Engineer: The target is bacterial riboflavin synthase: MFTGIVEELGFLKARNPAYLHIGAKLVLESLKVGDSIAVNGVCLTVTSFDSSSFHADIMPETLRLSNLGKLSSDSPLNLERALTLNSRMGGHLVQGHVDGTARLVSSVPDGSARLLTFETDQDLTRYMVHKGFVAVNGVSLTITDLQAKRFSISLVNLSGKSTNLGLLKPGDTVNIETDIIGKYVEKLCRTERGISPEFLAENGF

The starting nanobody is: QVQLVESGGALVQPGGSLRLSCAASGFTIDAYYARWYRQAPGKEREWVAGMFVKQDLESYEDSVKGRFTISRDDARNTVYLQMNSLKPEDTAVYYCNVDGFDDYWGQGTQVTVSS

A model of the two together, with the target as the first chain:
Amino acid sequence: MFTGIVEELGFLKARNPAYLHIGAKLVLESLKVGDSIAVNGVCLTVTSFDSSSFHADIMPETLRLSNLGKLSSDSPLNLERALTLNSRMGGHLVQGHVDGTARLVSSVPDGSARLLTFETDQDLTRYMVHKGFVAVNGVSLTITDLQAKRFSISLVNLSGKSTNLGLLKPGDTVNIETDIIGKYVEKLCRTERGISPEFLAENGF
Amino acid sequence: QVQLVESGGALVQPGGSLRLSCAASGFTIDAYYARWYRQAPGKEREWVAGMFVKQDLESYEDSVKGRFTISRDDARNTVYLQMNSLKPEDTAVYYCNVDGFDDYWGQGTQVTVSS
């Protein structure tokens, strides 16, 4: 479990179908094999590490469903260590289970921030609400505008300087995890539509 | 008015050293990802070294690790590439790249390593 507050940027050193090799600094402190690290919001298990890098196993489906399968060997990566019992919840509850991807369609200045607009499948935006949370490359952000296939966020100066969101260009792909609360609410709303007044009338009620 | 200007490329003998400079004007590099690329004749441009300037986190292509060092001087708004133990294989045009919300490239500086 994670918060969507990125601790550092790492670098992709190498990728193959079975593992990622990632350069890092802060997240290596007190690291143990078997620990979880979110990499662009994807929860991965550490299999080995040294003083400057770690390896993590990756499933083929994760490579296909996330941007991790498309990144070059110099790509900056958002890194966050898994929560401990003493952790503060600075963002929202992030599982590290990416639901899909989105593409940046515009980035425009808005005062000291930037307004980023993403295009994605309607399958993802149905779990979103105006002023709700979304994790974008593992960064907890508030949705400022929402349409059927698009959503917008305001990227404040600190997040732009400390995450790979400040490096995004139109056409770039990001990982999306919708808020788990939104998923449960959508599931419950569909379940309640299963019994209608018409169904009850047709069956003698 | 935004500009990156590389300098310091030269002809040098194998085993020699050079320091390349990349001076930025029209913006401040402190929030950006600075990179060096190189392109040998007839080859594709390849990444050499990178630095996320805010974090002082550096990364290097394997063939230059231990020989090349990327660094910065915030007062001069400049990124450097210190190249030691140069080999003929390091002969290329070297390009500076500074990446942020916008992506900036220099014009390149020629490095030639030959006896």
């Amino acid at each position: 479990m994670f918060t969507g507050i990125v601790e550092e940027l790492g670098f992709l050193k190498a990728r193959n179908p079975a593992y990622l090799h990632i350069g890092a600094k802060l997240v290596l402190e007190s690291l143990k094999v078997g620990d979880s690290i979110a990499v662009n919001g994807v929860c991965l298990t550490v299999t080995s590490f040294d003083s400057s890098s770690f390896h993590a196993d990756i499933m083929p489906e994760t490579l296909r469903l996330s941007n991790l399968g498309k990144l070059s060997s110099d790509s900056p990566l958002n890194l966050e260590r898994a929560l401990t019992l003493n952790s503060r919840m600075g963002g929202h509850l992030v599982q590290g289970h990416v639901d899909g991807t989105a593409r940046l369609v515009s980035s425009v200045p808005d005062g000291s921030a930037r307004l980023l607009t993403f295009e994605t499948d309607q399958d993802l935006t149905r779990y979103m609400v105006h002023k709700g949370f979304v994790a974008v490359n593992g960064v907890s952000l508030t949705i400022t505008d929402l349409q059927a296939k698009r959503f917008s966020i305001s990227l404040v100066n600190l997040s732009g300087k400390s995450t790979n969101l400040g490096l995004l260009k139109p056409g770039d792909t990001v990982n999306i995890e919708t808020d788990i609360i939104g998923k449960y609410v959508e599931k419950l709303c569909r379940t309640e539509r299963g019994i209608s007044p018409e169904f009850l009338a047709e069956n003698g009620f | 008015q935004v500009q990156l200007v590389e300098s310091g490329g030269a002809l040098v003998q194998p085993g020699g050293s050079l320091r390349l400079s990349c001076a930025a004007s029209g913006f401040t590099i402190d929030a950006y990802y600075a990179r060096w690329y190189r392109q040998a004749p007839g080859k594709e441009r390849e990444w050499v070294a990178g630095m996320f300037v805010k974090q002082d986190l550096e990364s290097y292509e394997d063939s230059v690790k231990g020989r090349f060092t990327i660094s910065r001087d915030d007062a001069r708004n400049t990124v450097y590439l210190q190249m030691n133990s140069l080999k003929p294989e390091d002969t290329a045009v070297y390009y500076c790249n500074v990446d942020g919300f916008d992506d900036y490239w220099g014009q390149g500086t020629q490095v030639t390593v030959s006896s």

Analyst: Every structure and binding effect we discuss is a computational prediction, not a measurement.

Engineer: The first trial changes binder Tyr33 to Trp, Arg35 to Lys and Phe101 to Gly. Tyr33 contacts target Phe11, Pro76 and Leu167 and hydrogen-bonds to the backbone of Asp74, which Arg35 grazes. Phe101 rests on target Arg114, Leu155 and Gly166. What happens?

Analyst: This is predicted to diminish binding sharply, leaving no reliable pose. Removing one interface ring while enlarging another may spoil the fit.

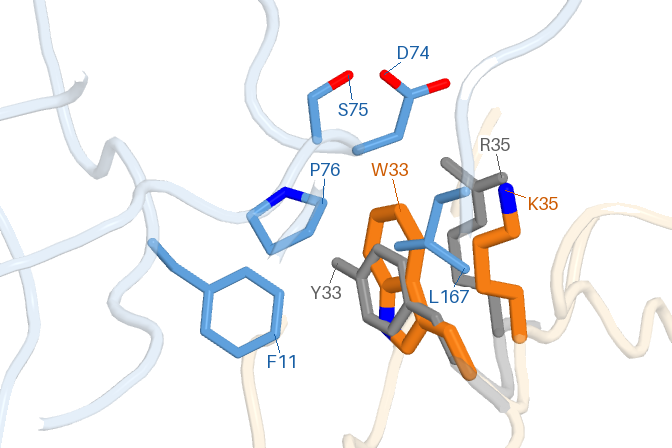
Tyr33 to Trp and Arg35 to Lys near target Phe11 and Asp74, with old side chains gray, new ones orange and target residues blue. Dashes in these pictures mark polar contacts in a single prediction; the discussion ignores those that don't recur across predictions.

Engineer: What about Lys54 to Arg, Asp99 to Ser and Phe101 to Trp? Lys54 touches target Lys161, and Asp99 forms a salt bridge with target Lys169.

Analyst: Predicted binding is about the same, so the start remains the working design. Arg54 and Ser99 make only glancing contacts, while Trp101 also reaches target Gly160. The larger ring may offset the lost salt bridge.

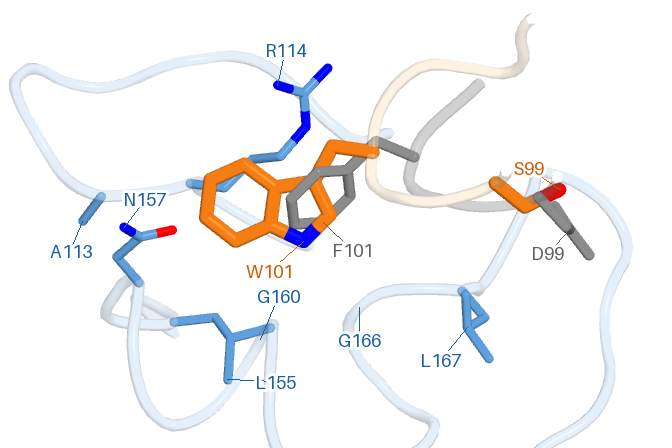
Phe101 to Trp and Asp99 to Ser near target Arg114, Leu155 and Leu167.

Engineer: And Leu57 to Tyr with Phe101 to Val? Leu57 lies against target Phe11 and Lys25.

Analyst: The pair is predicted to diminish binding greatly. No dependable pose emerges, but valine may be too short to replace the ring.

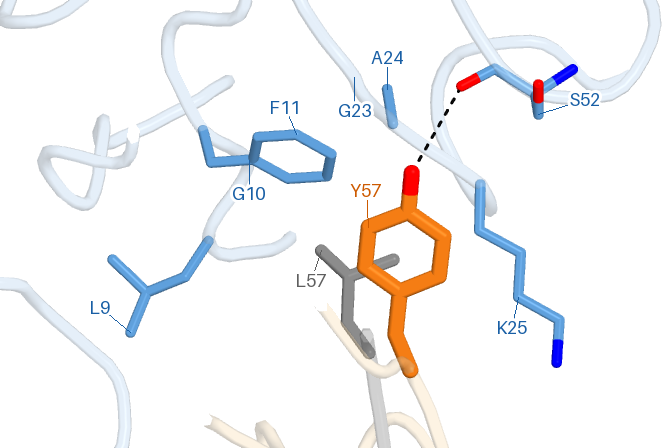
Leu57 to Tyr near target Phe11 and Lys25.

Engineer: Next come Ala31 to Tyr, Met51 to Ile and Phe52 to Asp. Ala31 touches target Lys161, Met51 grazes target Phe11, and Phe52 covers target Leu9 and Phe11.

Analyst: Binding is predicted to diminish steeply, and the binder's placement becomes uncertain. A charge facing two hydrophobic side chains is a plausible cause.

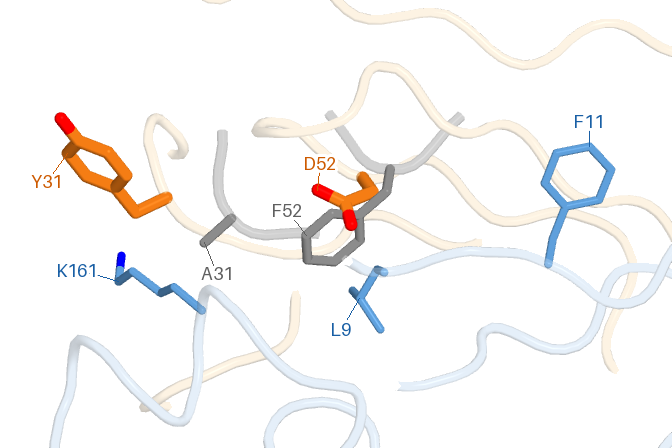
Phe52 to Asp and Ala31 to Tyr near target Leu9, Phe11 and Lys161.

Engineer: How about Glu58 to Ile, Gly100 to Pro and Phe101 to Thr? Glu58 skims target Phe11, while the backbones of Gly100 and Phe101 hydrogen-bond to target Lys169 and Gly166, respectively.

Analyst: These are predicted to diminish binding severely, with no trustworthy pose. Proline may distort the CDR3 loop, and threonine offers little hydrophobic surface.

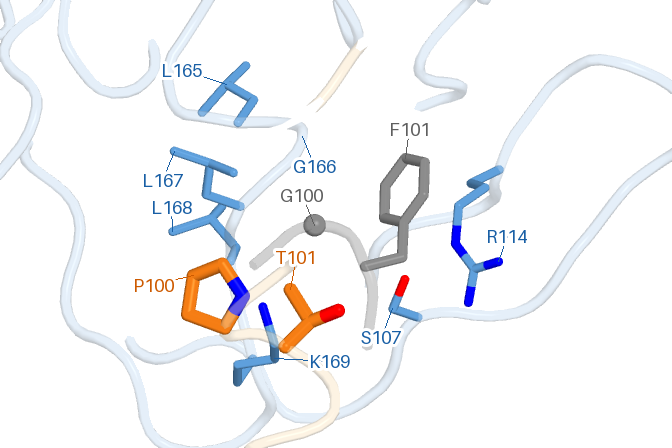
Phe101 to Thr and Gly100 to Pro, overlaid on the earlier pose near target Gly166 and Lys169.

Engineer: Consider Tyr33 to Asn, Phe52 to Tyr and Phe101 to Leu. The first two rings share target Phe11, and the third meets target Leu155.

Analyst: Predicted binding diminishes greatly. With three rings altered and no clear pose, the cause is unresolved.

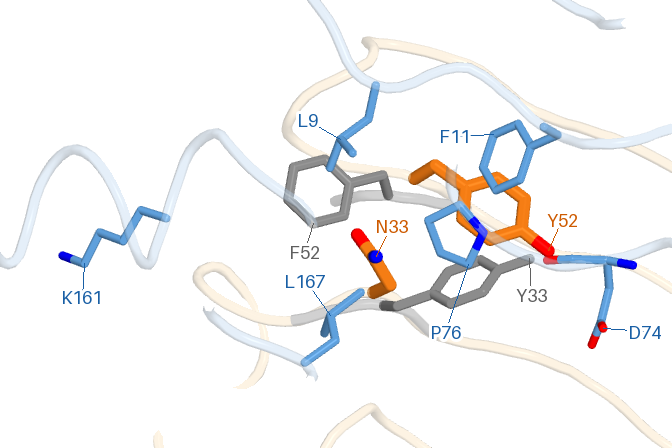
Phe52 to Tyr and Tyr33 to Asn, overlaid on the earlier pose near target Phe11 and Pro76.

Engineer: What of Phe52 to Ile, Gly100 to Asp and Phe101 to Trp? The old residues meet target Leu9 and Phe11, Lys169, and the Leu155 patch, respectively.

Analyst: Together they are predicted to boost binding, and all enter the working design. Ile52 adds target Pro76, and Asp100 meets target Lys161. Trp101 reaches target Gly160 and hydrogen-bonds to Asn157. Branched hydrophobic packing, complementary charge and a larger ring may all help, though Trp101 brought no net gain with its earlier partners.

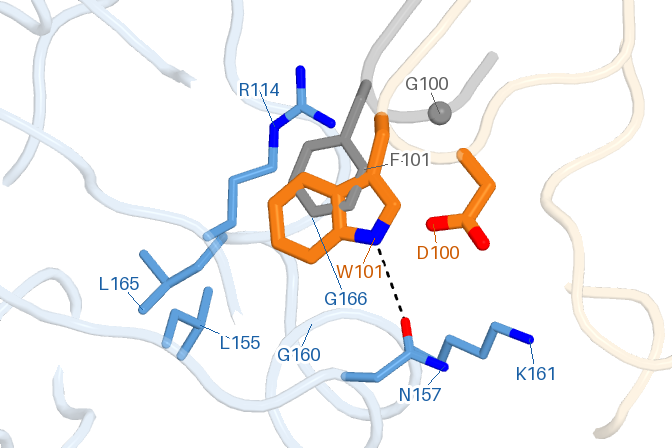
Phe101 to Trp and Gly100 to Asp near target Leu155, Asn157 and Lys161.

Engineer: Now take Gln55 to Lys and Ser59 to Trp. Gln55 contacts target Glu8 and hydrogen-bonds to Leu9 and Lys25. Ser59 touches target Phe11 and bonds to the Ser73 backbone.

Analyst: These substitutions are predicted to diminish binding. Lys55 has no lasting contact. Trp59 adds target Pro76, but binder Tyr33 and Ile52 lose target Phe11, perhaps through crowding.

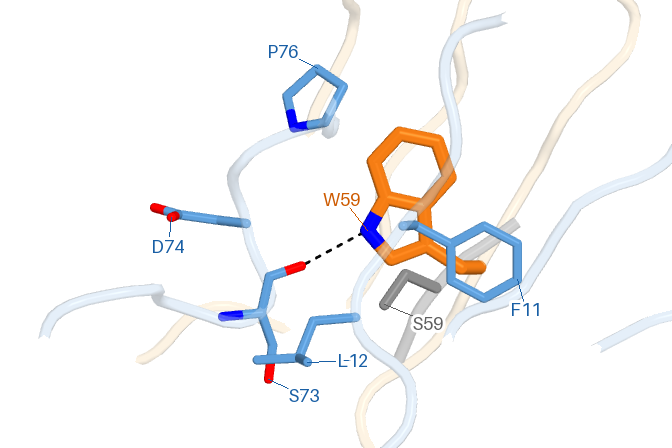
Ser59 to Trp near target Phe11, Ser73 and Pro76.

Engineer: And Tyr33 to Phe, Ser59 to Arg and Asp99 to Thr? Their polar partners on the target are Asp74, Ser73 and Lys169, respectively.

Analyst: Binding is predicted to diminish drastically, without a credible pose. Disturbing three polar links together may be too costly.

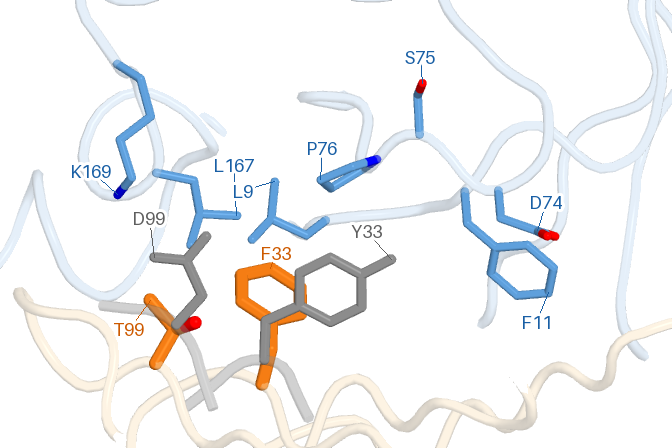
Tyr33 to Phe and Asp99 to Thr near target Asp74 and Lys169.

Engineer: What about Asp30 to Asn, Tyr33 to Arg and Ala34 to Leu? Only Tyr33 has steady contacts, around target Phe11 and Asp74.

Analyst: That set is predicted to diminish binding heavily. Asn30 gains a backbone hydrogen bond to target Lys161. Arg33 keeps the bond to target Asp74 but loses Phe11 and Pro76, suggesting that the ring's packing matters.

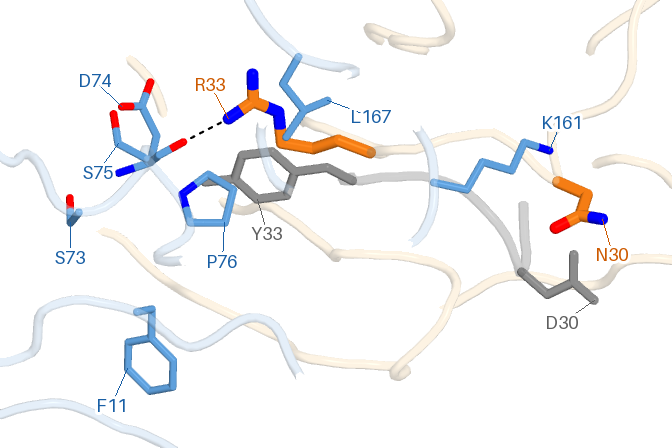
Tyr33 to Arg and Asp30 to Asn near target Phe11, Asp74 and Lys161.

Engineer: Next are Gln55 to Asp, Asp99 to Ala and Trp101 to Phe. Their target partners include Glu8, Lys169 and Asn157, respectively.

Analyst: Predicted binding diminishes. Asp55 sits near the similarly negative target Glu8, Ala99 loses the salt bridge, and Phe101 keeps its packing without hydrogen-bonding to target Asn157. Repulsion and lost bonds could both contribute.

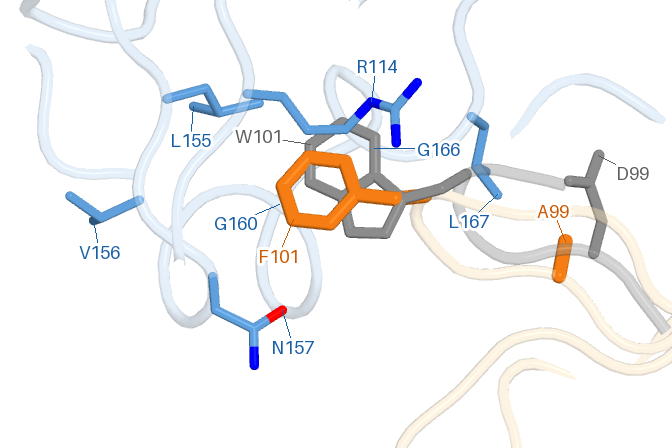
Trp101 to Phe and Asp99 to Ala near target Leu155, Asn157 and Leu167.

Engineer: How do Tyr32 to Phe and Leu57 to Phe fare? Tyr32 has no consistent contact, and Leu57 touches target Gly10, Phe11 and Lys25.

Analyst: They are predicted to boost binding, and both are kept. Phe32 nestles against target Leu9, Lys161, Thr163, Asn164, Gly166 and Leu167, while Phe57 adds target Gly23 and Ala24. Losing the hydroxyl may make ring 32 easier to bury.

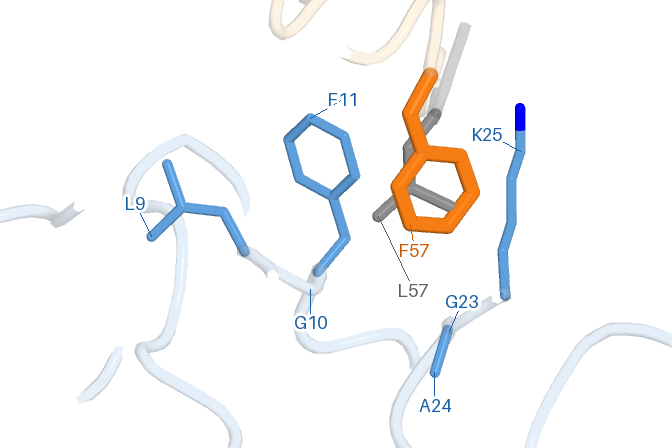
Leu57 to Phe near target Phe11, Gly23 and Ala24.

Engineer: Then come Phe32 to Leu, Arg35 to Tyr and Asp56 to Phe. Phe32 has those new contacts, Arg35 grazes target Asp74, and Asp56's backbone bonds to target Lys25.

Analyst: This is predicted to diminish binding sharply, and the binder sits differently. Leu32 retains only target Lys161, Tyr35 meets target Arg114 and Gly166, and Phe56 has no steady partner. The rearrangement obscures individual effects.

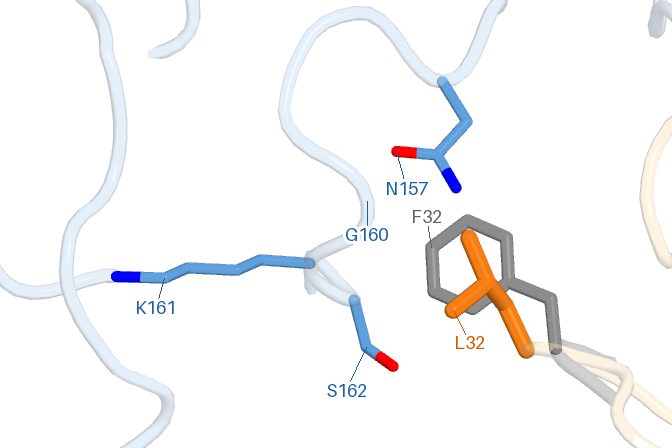
Phe32 to Leu near target Asn157 and Lys161, with the earlier binder overlaid on the variant's pose.

Engineer: What about Tyr33 to Phe, Asp56 to Ser and Ser59 to Gln? Their target contacts include Asp74, Lys25 and Phe11, respectively.

Analyst: Binding is predicted to diminish. Ser56 keeps its backbone bond, and Gln59 gains a hydrogen bond to target Leu12. Phe33 preserves the packing but loses the bond to target Asp74, so the missing hydroxyl is a reasonable suspect.

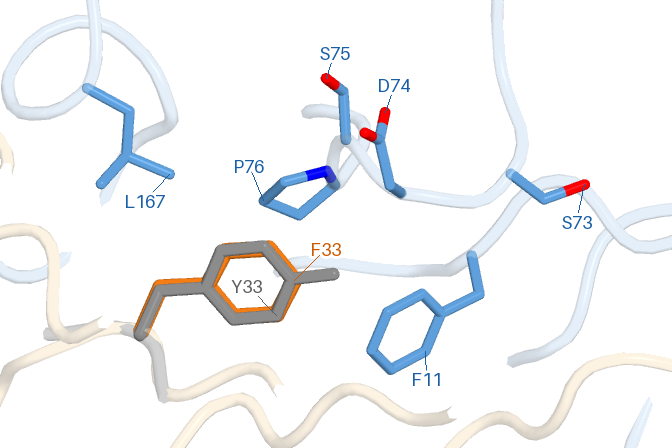
Tyr33 to Phe near target Phe11, Asp74 and Pro76.

Engineer: And Phe32 to Lys, Gly50 to His and Ile52 to Asp? Phe32 and Ile52 share target Leu9, and Gly50 brushes target Phe11.

Analyst: Predicted binding diminishes severely, and no convincing pose remains. Burying charges against this hydrophobic surface is probably costly.

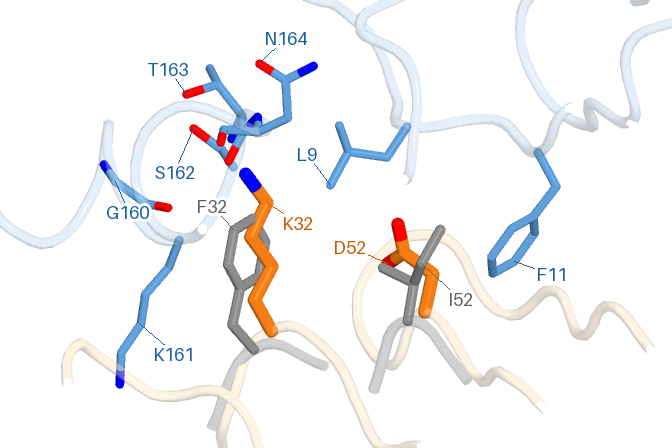
Phe32 to Lys and Ile52 to Asp, overlaid on the earlier pose near target Leu9 and Phe11.

Engineer: Consider Ala34 to Met, Lys54 to Arg and Phe57 to Leu. Ala34 lacks steady contacts, Lys54 grazes target Lys161, and Phe57 spans target Gly10, Phe11 and Gly23 through Lys25.

Analyst: These are predicted to boost binding and join the working design. Met34 and Arg54 hold no lasting contacts, and Leu57 keeps only target Gly10 and Phe11. Binder Gln55 and Ser59 regain hydrogen bonds, while Tyr37 loses one. The contacts do not clearly explain the gain.

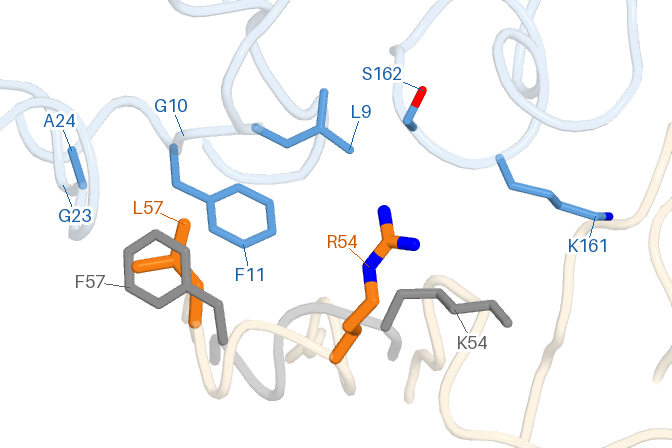
Phe57 to Leu and Lys54 to Arg near target Gly10, Phe11 and Lys161.

Engineer: What of Ile52 to Leu and Asp99 to Ala? Ile52 covers target Leu9, Phe11 and Pro76, and Asp99 pairs with target Lys169.

Analyst: They leave predicted binding essentially unchanged, and neither is kept. Leu52 preserves the packing and adds target Gly10. Ala99 loses its salt bridge, but one between binder Asp102 and target Arg114 may compensate.

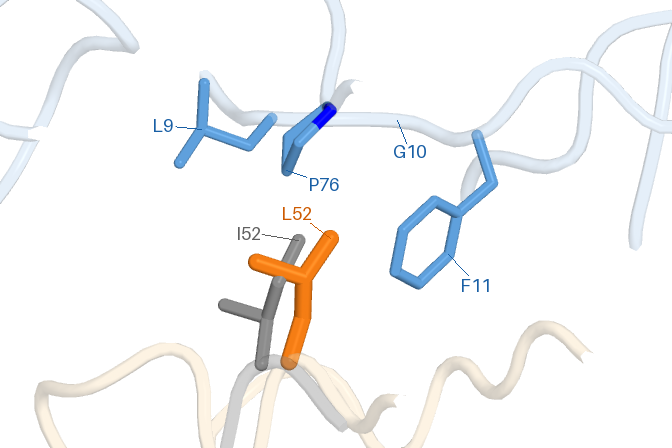
Ile52 to Leu near target Leu9, Phe11 and Pro76.

Engineer: And Ser59 to Arg, Asp99 to His and Asp100 to Gly? Ser59 bonds to target Ser73, and the aspartates pair with target Lys169 and Lys161.

Analyst: That is predicted to diminish binding greatly, with no reliable placement. Removing both salt bridges could be responsible, as could arginine's bulk.

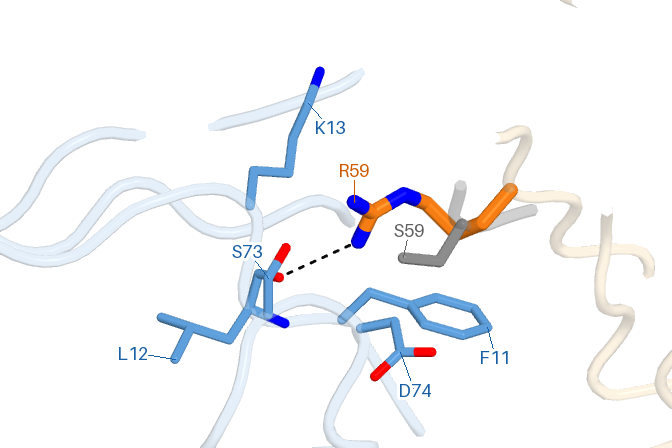
Ser59 to Arg near target Phe11 and Ser73.

Engineer: Which design is best overall?

Analyst: The one carrying Tyr32 to Phe, Ala34 to Met, Phe52 to Ile, Lys54 to Arg, Gly100 to Asp and Phe101 to Trp, which together are predicted to boost binding greatly over the start: QVQLVESGGALVQPGGSLRLSCAASGFTIDAFYMRWYRQAPGKEREWVAGMIVRQDLESYEDSVKGRFTISRDDARNTVYLQMNSLKPEDTAVYYCNVDDWDDYWGQGTQVTVSS

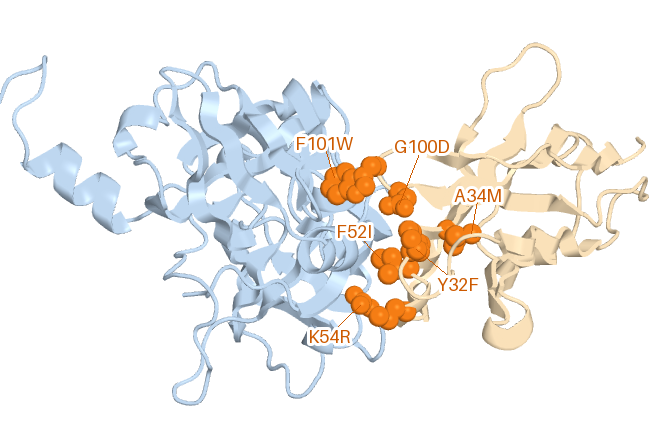
The final complex, with the target pale blue, the binder pale orange and side chains that differ from the start as orange spheres.

Engineer: What does this target want from a binder?

Analyst: The substitutions came in groups, so individual preferences are inferences. The predictions favor hydrophobic cover over target Leu9, Phe11 and Pro76, using binder Ile or Leu at 52, Leu or Phe at 57, and Tyr33, whose hydroxyl can also reach the target's Asp74 backbone. They favor Trp101 against target Arg114, Leu155 and Gly166, and Phe32, although in the best design it touches only target Lys161.

Around that core, they favor binder Gln55 and Ser59 for hydrogen bonds to the target backbone, and Asp100 opposite target Lys161. Binder Asp99 pairs with target Lys169 but appears more replaceable. They disfavor charges at binder positions 32, 52 and 55, bulky residues at 59, replacing Tyr33, and losing the aromatic ring at 101.